Designing a nanobody against the redox protein Fmp46

How can a binder cover a surface that is partly charged and partly greasy? The site studied here, on the fungal mitochondrial protein Fmp46, set acidic, basic and polar side chains beside aromatic rings. Covering nonpolar surface releases ordered water, but burying a polar group is costly unless it finds a new partner.

Target sequence: MFRAGKTLDVITLFHRPSVQASVRAQTVLRQAAAQASQSATEDQASDHSHQNATVTRTDPFDLEVTEAPPTPDQLRSIFEYVGSGRAGELVKGAASESDALRKVKEDGGLFIRPVTVDWNEGRAVIGDNDSEILKLLKMDKKSEAGP

Starting nanobody: QVQLVESGGGLVQAGGSLRLSCAASGRTDSINVMGWFRQAQGKEREFVATIVSSIDYTYYTNSVKGRFTISRDDATNTVYLQMNSLKPEDTAIYYCAAAEFLRLRLVQRPSFYDYWGQGTQVTVSS

The predicted pose of the binder on its target:
């Protein structure tokens, strides 16, 4: 049974386990998911697919953690989200968005992690800043004010 | 510039099936989101389904869930709408739409889409 009425936000963490900041970002995301599910019964934390017909808890978002680099389509959207002029913050050595796309296609290791993306709202956080990640998730106290 | 061409519409009896196709051409490397809308006589254009292959995402309006399936062949930039268990209320002109940037909150809004096809008529008789 689907959860009533709403599609969960789709969140991707572009992760690299060897990078300490990326491990911290993953921890923040997993803690946020667990915290939102505190009143849920026995079911597991969120995954990429819907679990079963019985609804026993509410997940705040659909989290994918991936070590794969973004696809060209994903990367173009991420550039749109963060704003112009930030290609070098996302891709090592990139002089432009076009250069970044080419570099990541040839070597996905050049994509700098962590990056947390909310595909629903069109927002991304570069790095492991807890406050910015929680704001992206709408889980900081200021985000709770509206609508 | 992107051009979208729908095909596969026609007349079908209630309970039947149709498969719509939408072929994209031109600068198709700029397409991130594809979807289907429909417009019945005298009504506003309404959302049917969307697909975003890069994040393995599909979404359907409630009235078609379980009956319609959207799919996409990324190699040919063609999107399909398999429509099963058709009802007379599915009668409409079906439009293919495409958008350059991904924003899932907006995919149900016609104004989000940058490119539109000419439409293909689907008529479901009782």

The structures and outcomes below were computed, not measured, so every effect on binding is a prediction. Residues are numbered sequentially along each chain, not by an antibody scheme.

The site combined a helical stretch of the target, including D73, Q74, R76, S77, E80 and Y81, with a loop carrying W119, N120 and E121. The nanobody's CDR1 met the helix, while CDR2 and CDR3 reached both parts. All changes were made in the binder, and each mutant was built on and compared with the current lead, initially the starting design.

1. Y57R/L104Y made the modelled interaction much weaker. In CDR2, Y57 had rested against target T7 and V10. In CDR3, L104 had lain against target V10, W119 and N120, with a backbone hydrogen bond to W119. The mutant could not be placed reliably. A charge beside valine or a bulky phenol in place of leucine might each fit poorly, but their effects could not be separated.

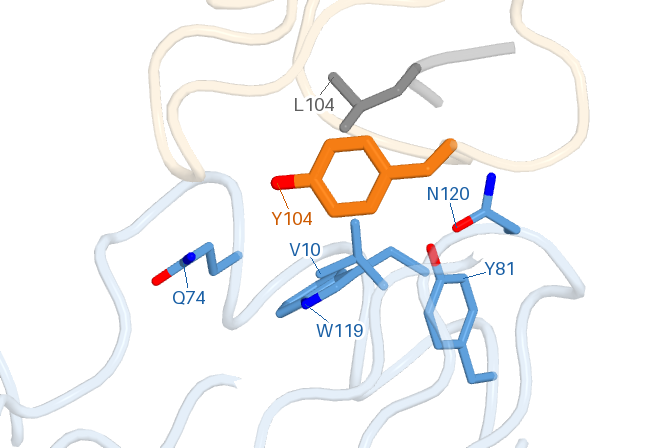
L104Y near target V10, W119 and N120, with the old side chain gray, the new one orange and target residues blue. Dashes in these pictures mark polar contacts in a single prediction; the text counts only contacts that most of the models share.

2. With T58I, the modelled interaction became weaker. This CDR2 threonine had made no lasting contact with the target, yet the mutant's position was uncertain. The contacts did not explain the loss.

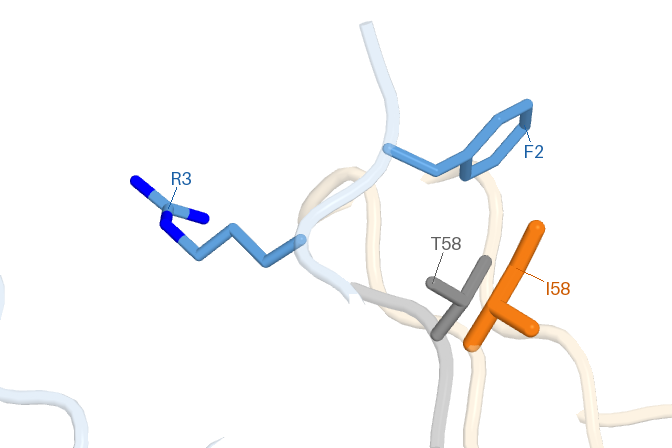
T58I with target F2 and R3.

3. I31S/L102K/R105I gave a far weaker modelled interaction, with no dependable binding geometry. I31 in CDR1 had only grazed target D73. In CDR3, L102 had leaned on target W119 and hydrogen-bonded through its backbone to S77 and Y81, while R105 had formed a salt bridge with target E121. Burying a lysine charge beside tryptophan was one plausible cost, though no change was isolated.

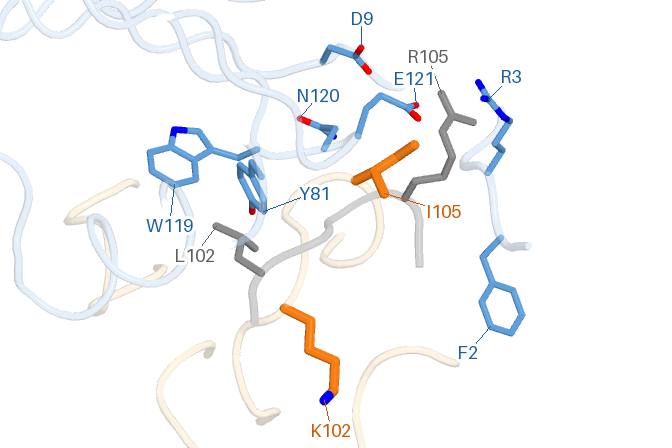
R105I and L102K with target Y81, W119, N120 and E121.

4. The modelled interaction was much weaker for N32T/F101L/L104F. In CDR1, N32 had hydrogen-bonded to target S77 and the backbone of D73. F101 in CDR3 had lain against target E80, and L104 against the W119 loop. No trustworthy complex emerged. Shorter polar reach at 32, a lost ring at 101 or added bulk at 104 could each have contributed.

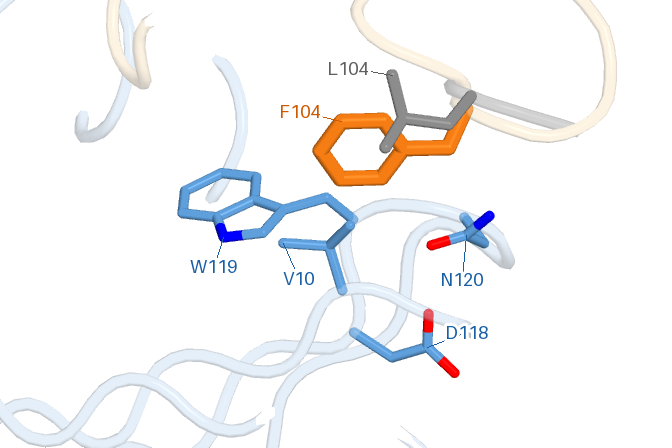
L104F, laid onto the earlier design's pose, with target V10, W119 and N120.

5. I31S/D56N/T58I strengthened the modelled interaction and became the current lead. None of the new residues, in CDR1 and CDR2, held a steady contact. Elsewhere, binder S54 gained a hydrogen bond to target D73 and binder L102 settled against D73 and S77, while binder N32 lost its bond to S77. The benefit therefore seemed indirect, perhaps through loop shape or the removal of a negative charge. T58I, unfavorable alone, was carried forward in this combination.

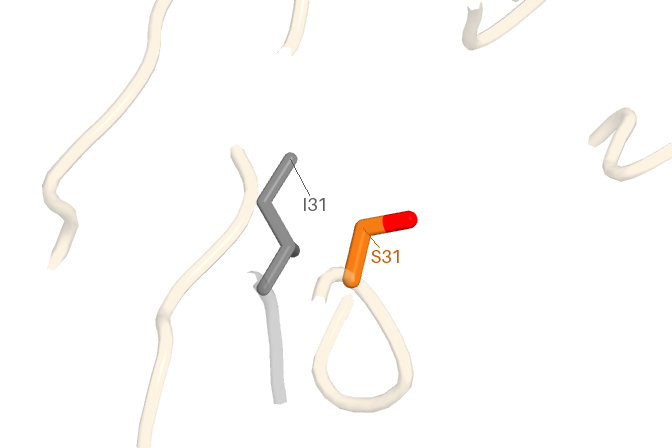
I31S, with no target residue close enough to be drawn.

6. L102Y/R105H left the modelled interaction far weaker, and the binder's placement was unresolved. L102 had nestled among target D73, S77 and W119, where a rigid tyrosine might not fit. Histidine, shorter than arginine and mostly neutral, would be unlikely to keep the salt bridge to target E121. Either change could have been responsible.

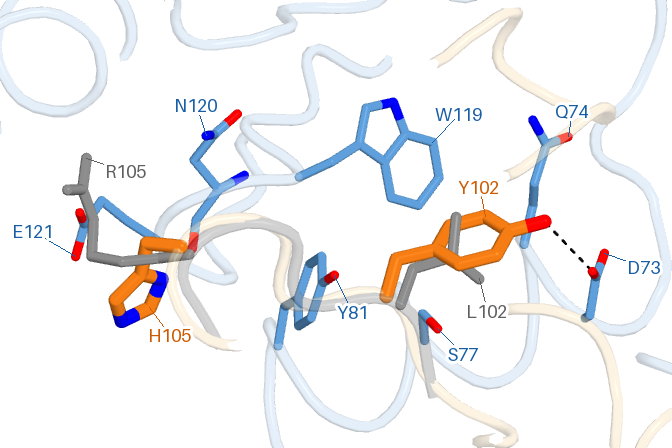
L102Y and R105H with target D73, S77, W119 and E121.

7. I55A alone made the modelled interaction much weaker. The CDR2 isoleucine had pressed against target W119, whereas alanine made no stable contact. The binder shifted: its S54 lost both the hydrogen bond to target D73 and the packing against Q74, and its L102 left target S77. This suggested that nonpolar bulk at 55 also held neighboring contacts in place.

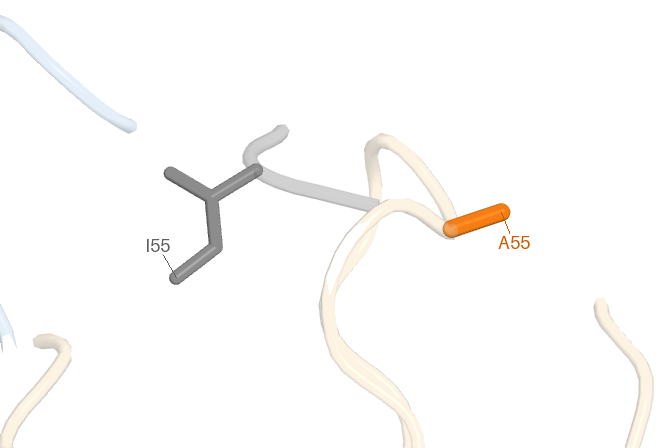
I55A, with the old binder laid onto the new pose and no target residue close enough to be drawn.

8. F101W produced a stronger modelled interaction and took over as the current lead. Phenylalanine had covered target R76 and E80; tryptophan reached S77 and Y81 as well. Its broader ring probably suited this helix face, where long charged side chains also offer carbon surface. As the binder shifted, its S54 met target T71, and its E100 replaced its D29 in making a backbone hydrogen bond to target R76. Binder L102 drew away from target D73 and S77.

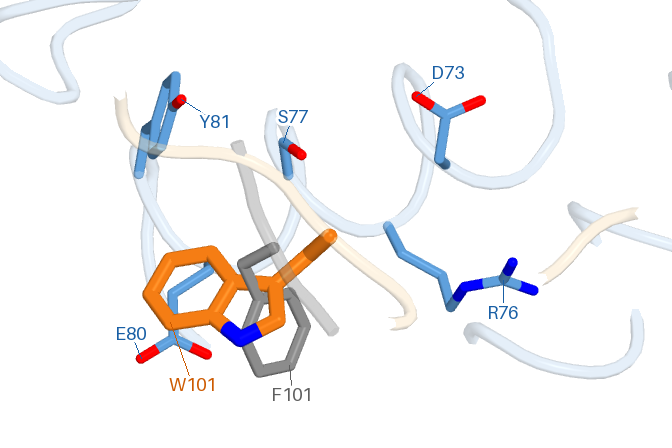
F101W with target R76, S77, E80 and Y81.

9. For V33I/S54M, the modelled interaction got weaker. V33 in CDR1 had only brushed target D73, and isoleucine found no lasting contact. Methionine at 54 in CDR2 lay against target D73, Q74 and W119, but gave up serine's hydrogen bond to D73 and its contact with T71. Binder E100 lost its bond to target R76, and binder D29 approached the like charge of D73. New packing apparently did not repay these polar costs.

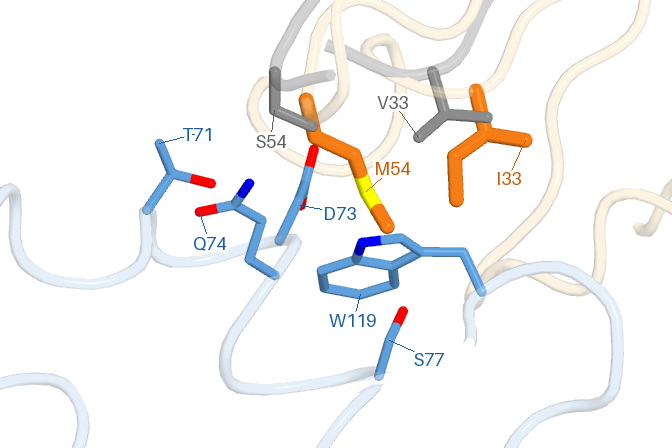
S54M and V33I with target T71, D73, Q74 and W119.

10. S54M/L102M weakened the modelled interaction greatly. It removed the hydroxyl that bonded to target D73 and altered the CDR3 side chain lying on target W119. The mutant had no well-defined placement, so the part played by each methionine was unclear.

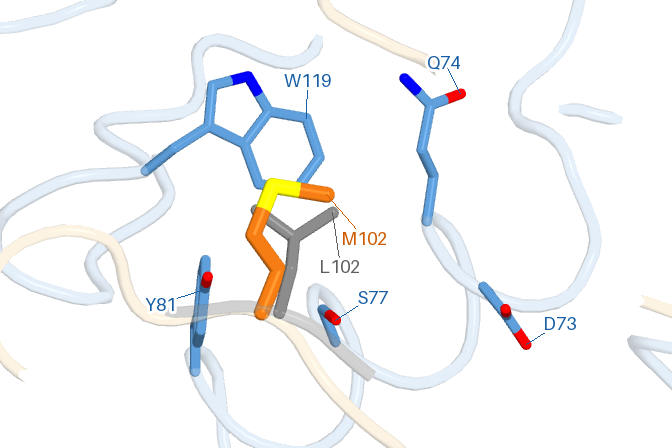
L102M with target D73, Q74, S77, Y81 and W119.

11. A much weaker modelled interaction followed S54P/N56D, and the docking was unreliable. The backbones of S54 and N56 in CDR2 had hydrogen-bonded to target Q74 and R3, respectively. Proline lacks both a hydroxyl and a backbone NH and restricts loop shape, while aspartate restored a negative charge. Either might have unsettled CDR2.

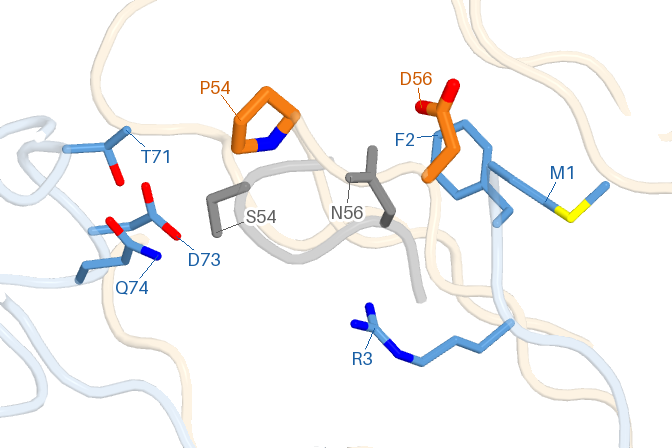
S54P and N56D, laid onto the earlier design's pose, with target R3, T71, D73 and Q74.

12. S54M/E100P/L102M also made the modelled interaction far weaker, leaving no credible arrangement. Proline could have distorted CDR3 where E100's backbone had bonded to target R76. However, the two methionines had already fared very poorly together, so its own effect was unknown.

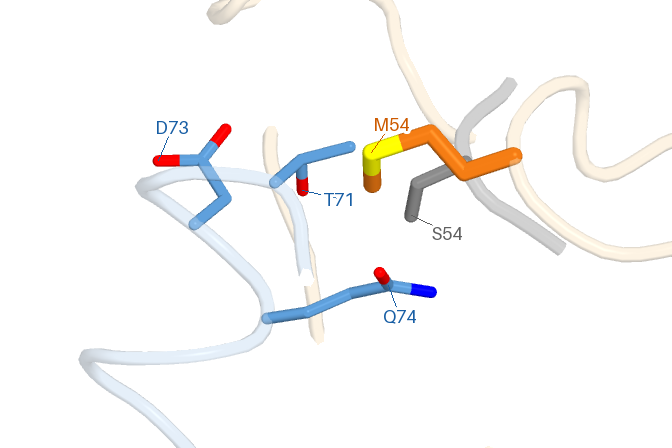
S54M with target T71, D73 and Q74.

13. With S54Q/R105L, the modelled interaction was much weaker and the complex poorly defined. Glutamine is polar, but may have been too long to reproduce serine's bond to target D73. Leucine could not form the salt bridges that R105 had made with target D9 and E121. The two costs remained entangled.

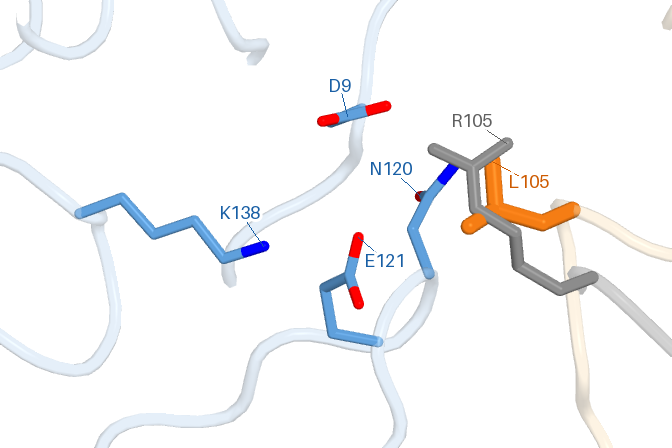
R105L with target D9, N120, E121 and K138.

14. S54M by itself gave a weaker modelled interaction. Methionine kept the backbone bond to target Q74 and lay against D73 and Q74, but the hydrogen bond to D73 disappeared, as did binder E100's bond to target R76. This isolated change supported the inference that the carboxylate of D73 was better served by a small hydroxyl than by a nonpolar cover.

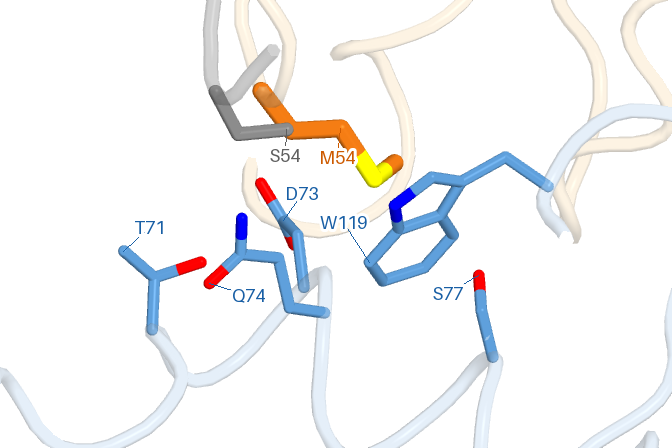
S54M with target T71, D73, Q74 and W119.

15. The modelled interaction grew stronger with V33I/L102M, which became the current lead. Isoleucine now rested on target D73, which valine had scarcely reached. Methionine kept leucine's contact with target W119 and backbone bonds to S77 and Y81, and extended to D73 and Q74, perhaps because an unbranched chain bends to fit. Binder E100 gained a salt bridge with target R76, while binder Y57 left target T7. Both changes had appeared in weaker mutants, but always alongside S54M. Neither could be credited alone here.

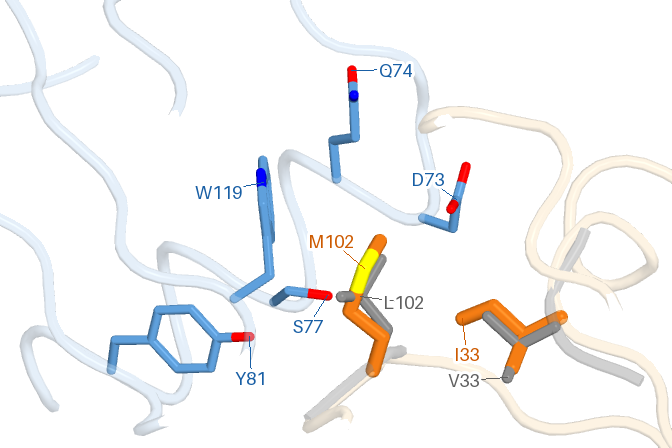
L102M and V33I with target D73, Q74, S77, Y81 and W119.

16. R105I/Q108R left the modelled interaction about the same, and the current lead was kept. Isoleucine lost the salt bridge to target E121 but lay against N120 and made a backbone hydrogen bond to it. Neither residue at 108, also in CDR3, touched the target consistently. The salt bridge thus seemed dispensable here, although the added arginine might have compensated from a distance.

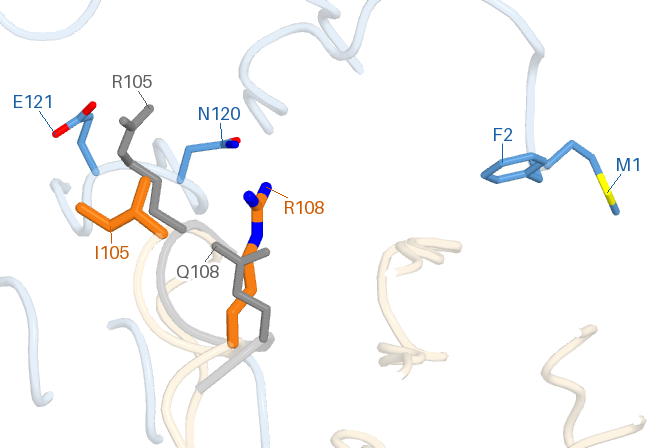
R105I and Q108R with target M1, F2, N120 and E121.

The best design was mutant 15, carrying I31S/V33I/D56N/T58I/F101W/L102M. Its modelled interaction was far stronger than that of the starting nanobody, and its interface was predicted with confidence.

Final sequence: QVQLVESGGGLVQAGGSLRLSCAASGRTDSSNIMGWFRQAQGKEREFVATIVSSINYIYYTNSVKGRFTISRDDATNTVYLQMNSLKPEDTAIYYCAAAEWMRLRLVQRPSFYDYWGQGTQVTVSS

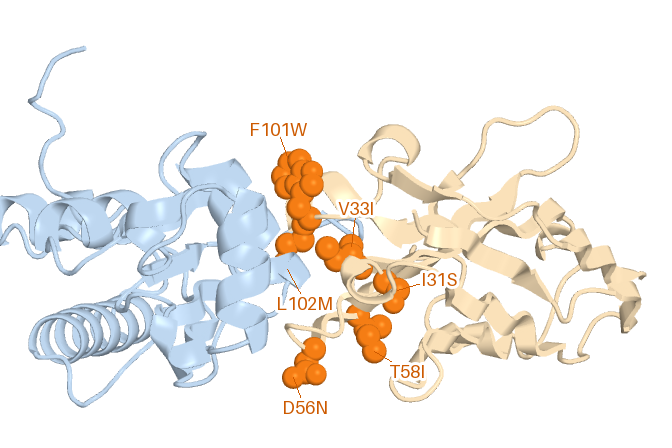
The whole final complex, with the target pale blue, the binder pale orange and side chains that differ from the start as orange spheres.

For this target, the predictions favored nonpolar side chains around its W119: binder I55, M102 and L104. Along the target helix, they favored a broad aromatic ring at binder 101 and polar partners for exposed charges, with binder S54 and N32 bonding to D73 and binder E100 pairing with R76. Binder I33 added packing beside D73, while binder R103 and R105 met the target's E121 loop, although the charge at 105 appeared negotiable.

The predictions argued most directly against shrinking binder I55 or replacing S54 with methionine. With less certainty, because other changes came along, they disfavored glutamine at 54, proline at 54 or 100, lysine or tyrosine at 102, and aromatic rings at 104. Overall, they favored extending snug packing while preserving the hydrogen bonds beside it.